Mutating a minibinder against MsrB

The target is the bacterial peptide methionine sulfoxide reductase MsrB.

Target sequence: MPRQDEAVAQDKSGDVEKVTIVEVASDGTTKGAVTVDKVVRTKEEWKERLTDEQYYVTREKGTERAFTGKYNKHYEDGVYKCIGCGTPLFASGTKYESGTGWPSFYEPVAEENIDEKMDLSYGMIRTEVLCKRCDAHLGHVFTDGPQPTGLRYCMNSASLDFEPEKKAPSEK

Starting binder sequence: SNRQWERGLEFMEDLLKAIKDPEIDVDEIFEKYKGLNPDFLKNRKEAIGNIRHHRRKAKSEEKKEELKRIFKDVFLGTMKRELQ

All structures and binding effects described here are computed predictions, and none has been measured in an experiment.

What does A47F/F71V do to the starting binder, the first parent sequence? Binder residues Ala47 (helix 3) and Phe71 (helix 4) both rest against target Ile125.

Prediction: Binding is much weaker, and the mutant cannot be placed reliably on the target. Moving bulk from one helix to the other probably spoils the fit around target Ile125.

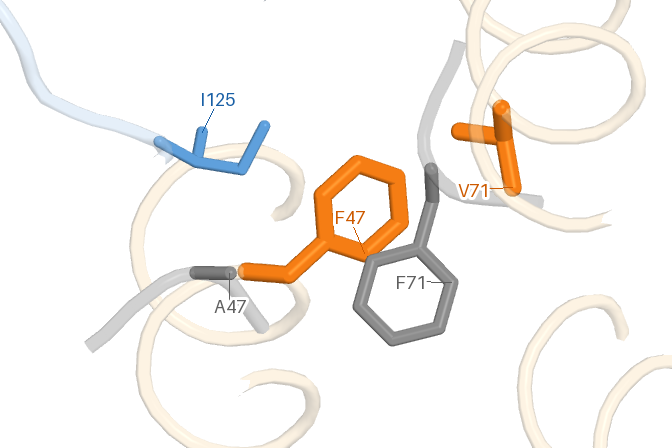
A47F/F71V beside target Ile125, with old side chains gray, new ones orange and target residues blue. The close-ups each come from a single predicted structure, whose polar contacts are dashed; a bond that most other predictions lack is treated as absent in the text.

How does G49V/R81M fare? Binder Gly49 (helix 3) grazes target Thr143, and binder Arg81 (helix 4) grazes target Tyr122 and Gly123.

Prediction: The pair is deleterious. Val49 meets target Thr143, while Met81 finds no lasting partner. Binder Asn50 loses its hydrogen bond to the target's Thr127 backbone, and binder His53 leaves target Leu151, suggesting that helix 3 shifts.

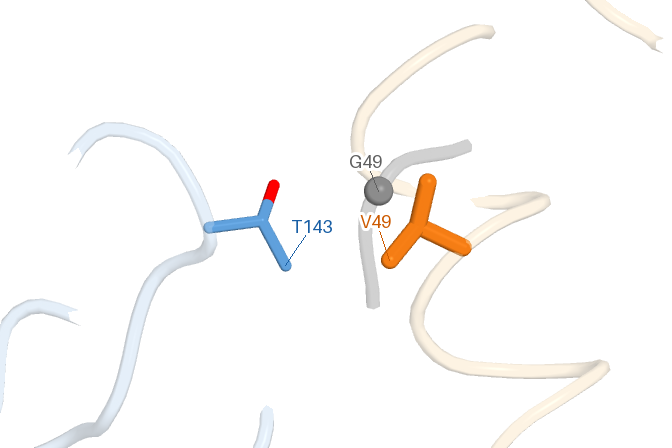
G49V with target Thr143.

What follows from L67M/I70V/F71Y in helix 4? In the unchanged parent sequence, Leu67 touches target Met118, Ile70 touches target Met118 and Leu120, and Phe71 touches target Ile125.

Prediction: Binding weakens greatly, with no dependable arrangement of the complex. The mutations are fairly conservative, so this hydrophobic patch may be sensitive to shape or to an added hydroxyl.

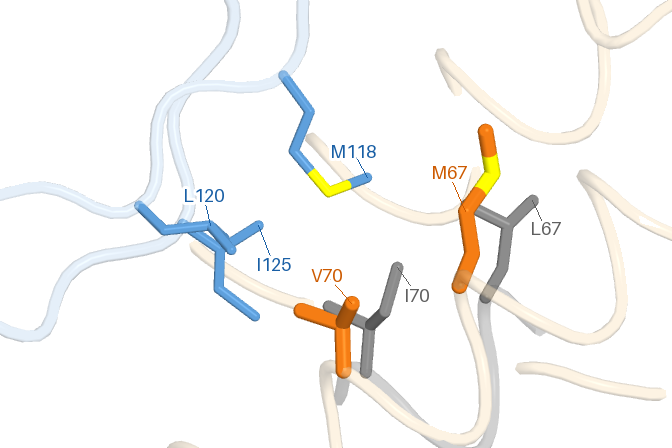
I70V and L67M near target Met118, Leu120 and Ile125.

What is the effect of N43R/L67K? Binder Asn43 in helix 3 has no stable target contact, while Leu67 lies against target Met118.

Prediction: The mutations are strongly deleterious, leaving the binder's placement uncertain. A charged lysine beside the target's nonpolar methionine is a plausible cause, though Arg43 may contribute.

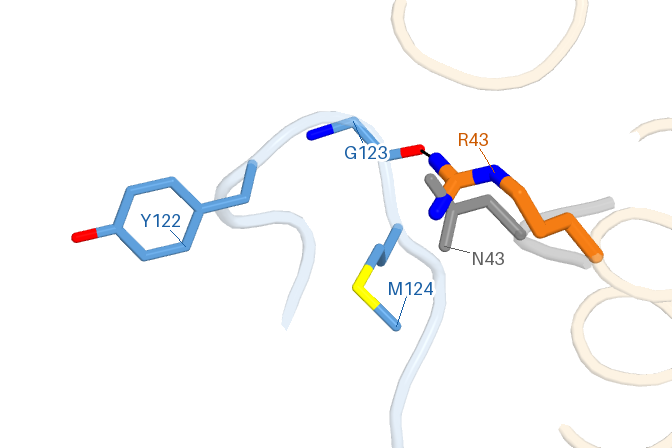
N43R near target Tyr122, Gly123 and Met124.

How does R44M/N50M/L67I compare with the parent sequence? In helix 3, Arg44 hydrogen-bonds to the target's Gly123 backbone. Binder Asn50 bonds to the target's Ile125 and Thr127 backbones and Thr127 side chain, and touches its Ile125 and Arg126. Leu67 contacts target Met118.

Prediction: The set is about neutral and is not kept. Met44 has no stable contact, Ile67 retains target Met118, and Met50 lies against target Ile125, Thr127, Phe142 and Thr143. Binder His54 gains packing with target Thr127, while binder Glu46 leaves target Arg126 and Phe142. New packing may offset the lost bonds.

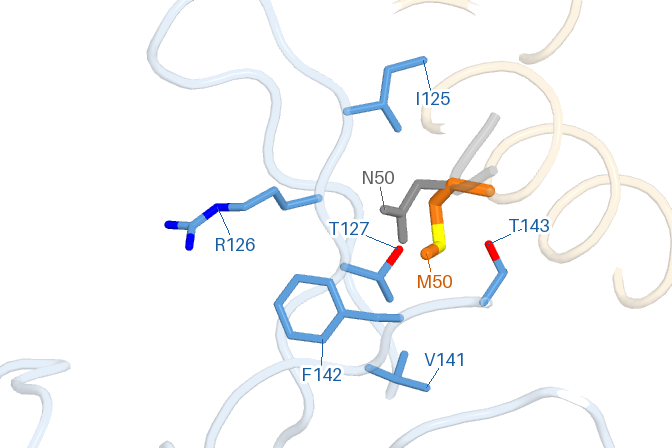
N50M among target Ile125, Thr127, Phe142 and Thr143.

What happens with I51F/H53R in helix 3? Ile51 touches target Met118 and Ile125, and His53 hydrogen-bonds to target Glu116 and touches target Leu151.

Prediction: Binding is far weaker, and no trustworthy complex emerges. Arginine could in principle pair with the target's glutamate, so crowding by Phe51 is a reasonable, unproven explanation.

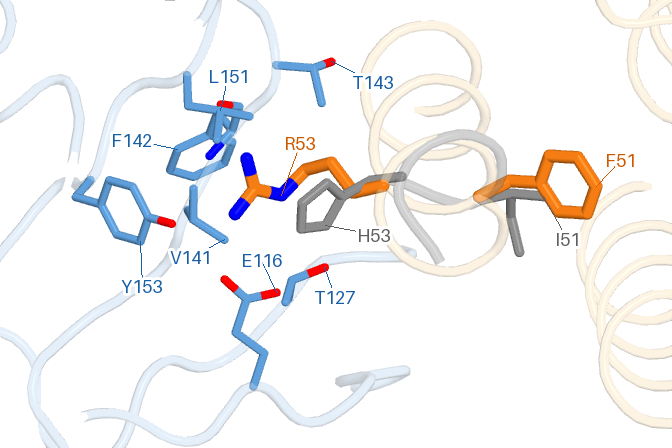
I51F/H53R laid onto the parent's pose, near target Glu116, Thr127 and Leu151.

What does E28A/A47S/H54W do? Binder Glu28 (helix 2) has no stable target contact. In helix 3, Ala47 touches target Ile125, while His54 touches target Met118 and hydrogen-bonds to target Thr127.

Prediction: Binding is stronger, and this mutant becomes the parent sequence. Ala28 stays out of contact, and Ser47 adds a hydrogen bond to the target's Ile125 backbone. Trp54 spreads over target Glu116, Lys117, Met118 and Thr127, still bonding to the last. Binder Val74 gains target Met124, while Ile51 loses target Met118. Both the broad ring and the small hydroxyl plausibly help.

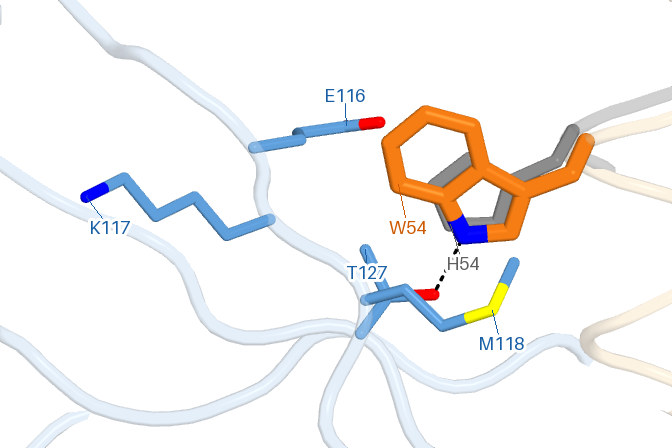
H54W with target Glu116, Lys117, Met118 and Thr127.

How does this parent sequence respond to N43H/F75V? Asn43 now touches target Met124, while Phe75 in helix 4 makes no lasting target contact.

Prediction: The pair is strongly deleterious, with no reliable bound position. The contacts do not explain this, though Phe75 may support the binder's own fold.

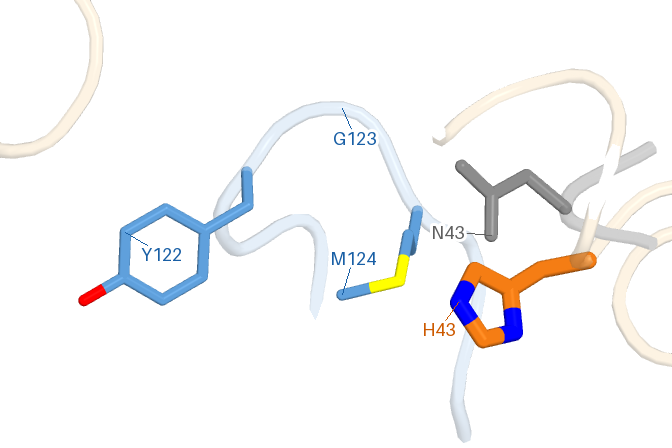
N43H near target Tyr122, Gly123 and Met124.

What about N43H/R44M? Asn43 touches target Met124, and Arg44 has no stable target partner in this parent sequence.

Prediction: This pair is beneficial and is carried forward. His43 keeps target Met124, Met44 brushes target Gly123, and binder Thr78 gains packing and a backbone hydrogen bond with that glycine. The target loop may be better seated. Since His43 is tolerated here, F75V becomes the likelier cause of the previous loss.

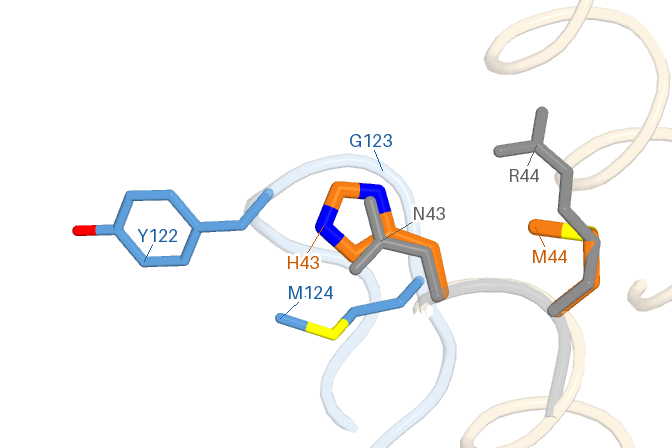
N43H/R44M near target Tyr122, Gly123 and Met124.

What results from H43N/W54H? His43 touches target Met124, and Trp54 covers target Glu116, Lys117, Met118 and Thr127.

Prediction: Binding is weaker. Asn43 still reaches target Met124, but His54 keeps only target Met118 and the bond to target Thr127. Binder Asn50 also loses its bond to that threonine's backbone. The smaller ring's reduced coverage of the target strands is the likely cost.

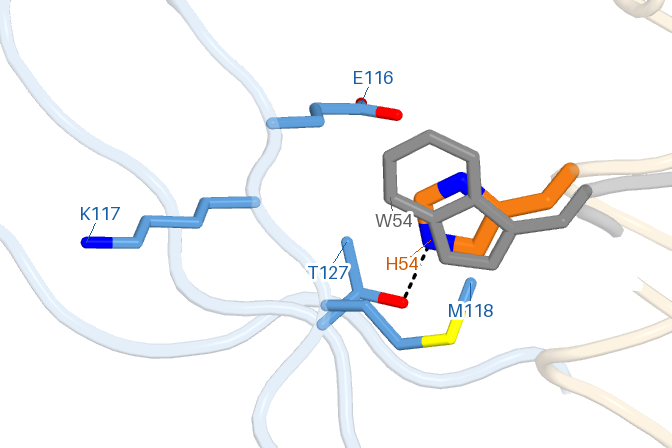
W54H with target Glu116, Lys117, Met118 and Thr127.

How does W54H/F71I/V74I fare? Trp54 covers those same strand residues, Phe71 touches target Ile125, and Val74 in helix 4 touches target Met124 and Ile125.

Prediction: Much weaker binding results, without a dependable placement. The loss exceeds the previous mutant's, suggesting that the isoleucines fit poorly against the target loop.

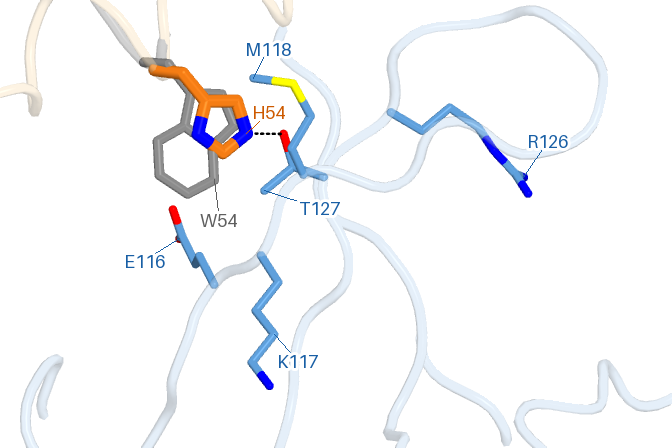
W54H near target Glu116, Lys117, Met118, Arg126 and Thr127.

What does E46L/F71V do? Glu46 in helix 3 lies against target Arg126 and Phe142, and Phe71 against target Ile125.

Prediction: The effect is strongly deleterious. Leu46 contacts target Met124 instead, and Val71 still reaches target Ile125. Binder Asn50 loses its bond to the target's Thr127 backbone, and Thr78 its packing with target Gly123. F71V now appears in two large losses, so valine may underfill the ring's space.

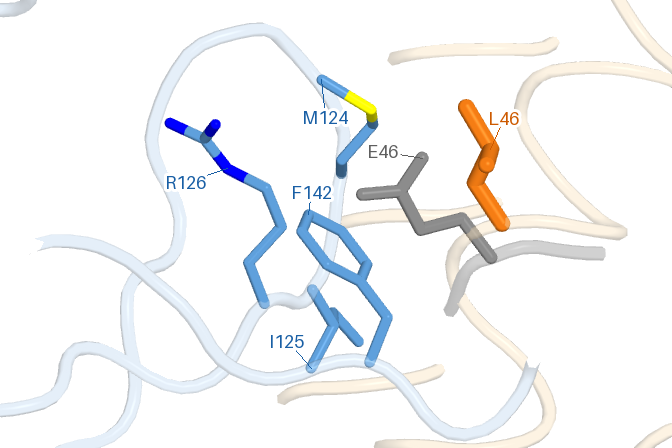
E46L near target Met124, Ile125, Arg126 and Phe142.

What follows from S47A/W54H? Ser47 touches target Ile125 and bonds to its backbone, while Trp54 spans target Glu116, Lys117, Met118 and Thr127.

Prediction: Binding weakens. Ala47 keeps the packing without the bond, and His54 again covers less. Binder Leu67 gains target Met118, but His43 and Val74 lose target Met124, and Thr78 loses its bond to target Gly123. Every mutant with W54H does worse, which points to tryptophan's value without isolating it.

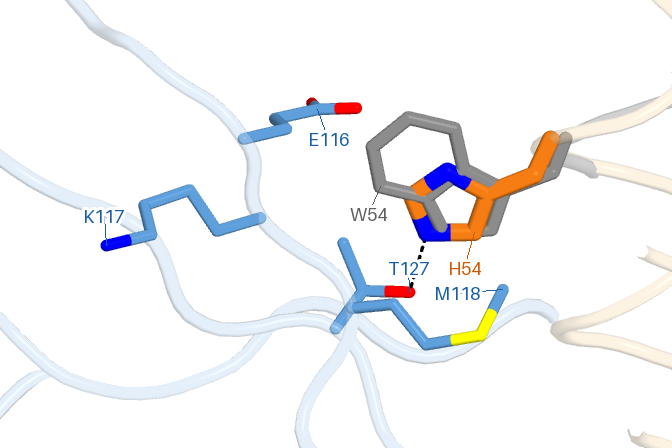
W54H beside target Glu116, Lys117, Met118 and Thr127.

What is the effect of I51Y/I70W? Ile51 touches target Ile125, and Ile70 touches target Met118 and Leu120.

Prediction: Binding is far weaker. Tyr51 only skims target Ile125, while Trp70 keeps both partners. Binder Leu67 and Val74 gain contacts, but Glu46 loses target Arg126 and Thr78 its packing with target Gly123. The large rings may disturb how the two helices sit.

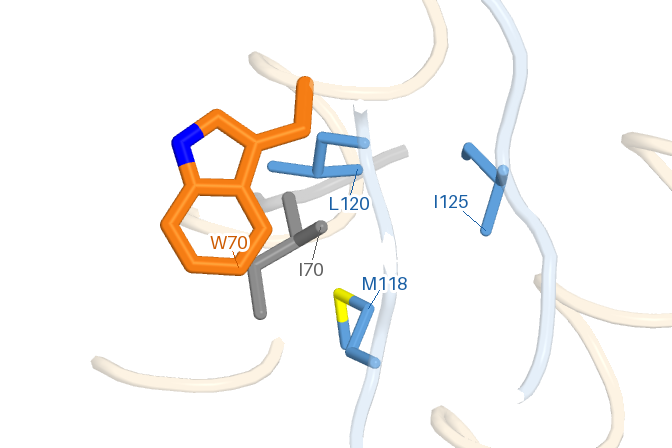
I70W near target Met118, Leu120 and Ile125.

How does N50E/I51A/F71Q compare? All three binder residues touch target Ile125. Asn50 also touches target Arg126 and hydrogen-bonds to target Ile125 and Thr127.

Prediction: The combination is highly deleterious, and the complex is left undefined. Glutamate lacks asparagine's hydrogen-bond donor, and the other mutations remove hydrophobic surface, so all three may contribute.

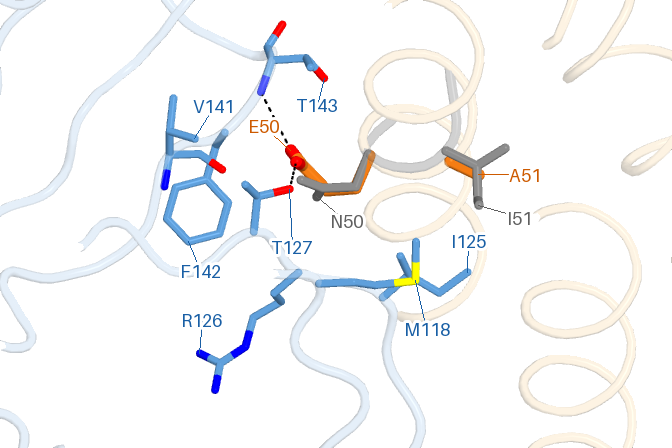
N50E and I51A near target Met118, Ile125, Arg126 and Thr127.

What happens with E46V/H53Y? Glu46 touches target Arg126 and Phe142, while His53 bonds to target Glu116 and touches target Leu151.

Prediction: Binding strengthens, making this the parent sequence. Val46 sits against target Met124 and Phe142. Tyr53 keeps the hydrogen bond and contacts target Glu116, Val141, Thr143 and Leu151. Valine plausibly suits its nonpolar neighbors, while tyrosine adds surface without giving up a donor.

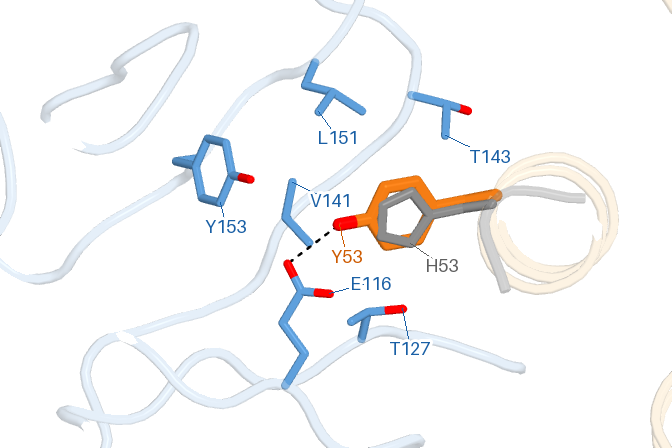
H53Y among target Glu116, Val141, Thr143 and Leu151.

What does H43Y/R81E do? His43 rests on target Met124, and Arg81 lightly touches target Gly123.

Prediction: Binding is much weaker, with no reliable placement. These sparse contacts do not explain the loss, though the larger ring or the charge reversal could be responsible.

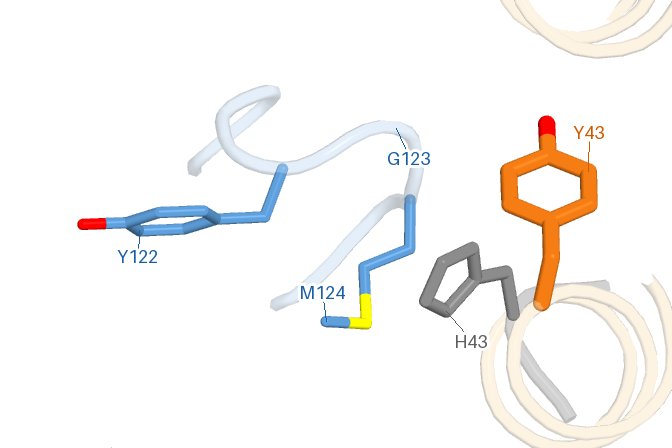
H43Y laid onto the parent's pose, near target Tyr122, Gly123 and Met124.

The best design carries E28A/N43H/R44M/E46V/A47S/H53Y/H54W. Its predicted binding is much stronger than the starting binder's, and its interface is modelled with confidence.

Final binder sequence: SNRQWERGLEFMEDLLKAIKDPEIDVDAIFEKYKGLNPDFLKHMKVSIGNIRYWRRKAKSEEKKEELKRIFKDVFLGTMKRELQ

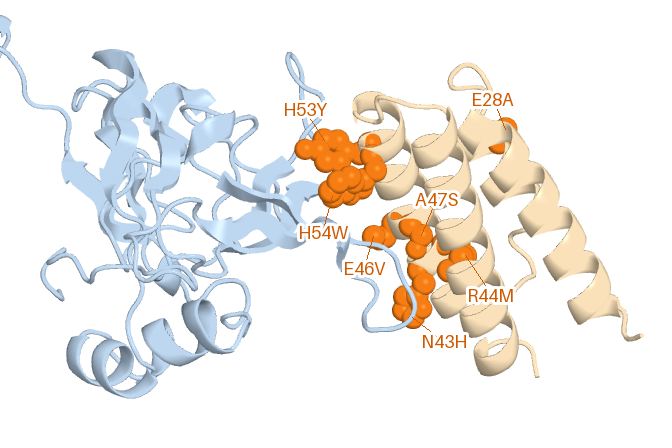
The final complex, with the target pale blue, the binder pale orange and mutated side chains as orange spheres.

Against MsrB, the predictions favor broad aromatic side chains that also hydrogen-bond: binder Tyr53 and Trp54, at the target strands bearing Glu116 and Thr127. Binder Lys57 adds a salt bridge to that glutamate. The target's backbone suits small polar partners, with binder Ser47 and Asn50 at target Ile125 and binder Thr78 at target Gly123, although Met50 is tolerated in one combination. The favored hydrophobic surface places binder Ile51, Phe71 and Val74 around target Ile125, Ile70 against target Met118 and Leu120, and Val46 against target Met124 and Phe142. Binder His43, favored together with Met44, also rests on target Met124.

The predictions argue against replacing binder Phe71, putting large rings at position 51 or returning to histidine at 54. They also caution against a charge at 67 or a smaller residue at 75. Each of these preferences is inferred from mutations made in combination.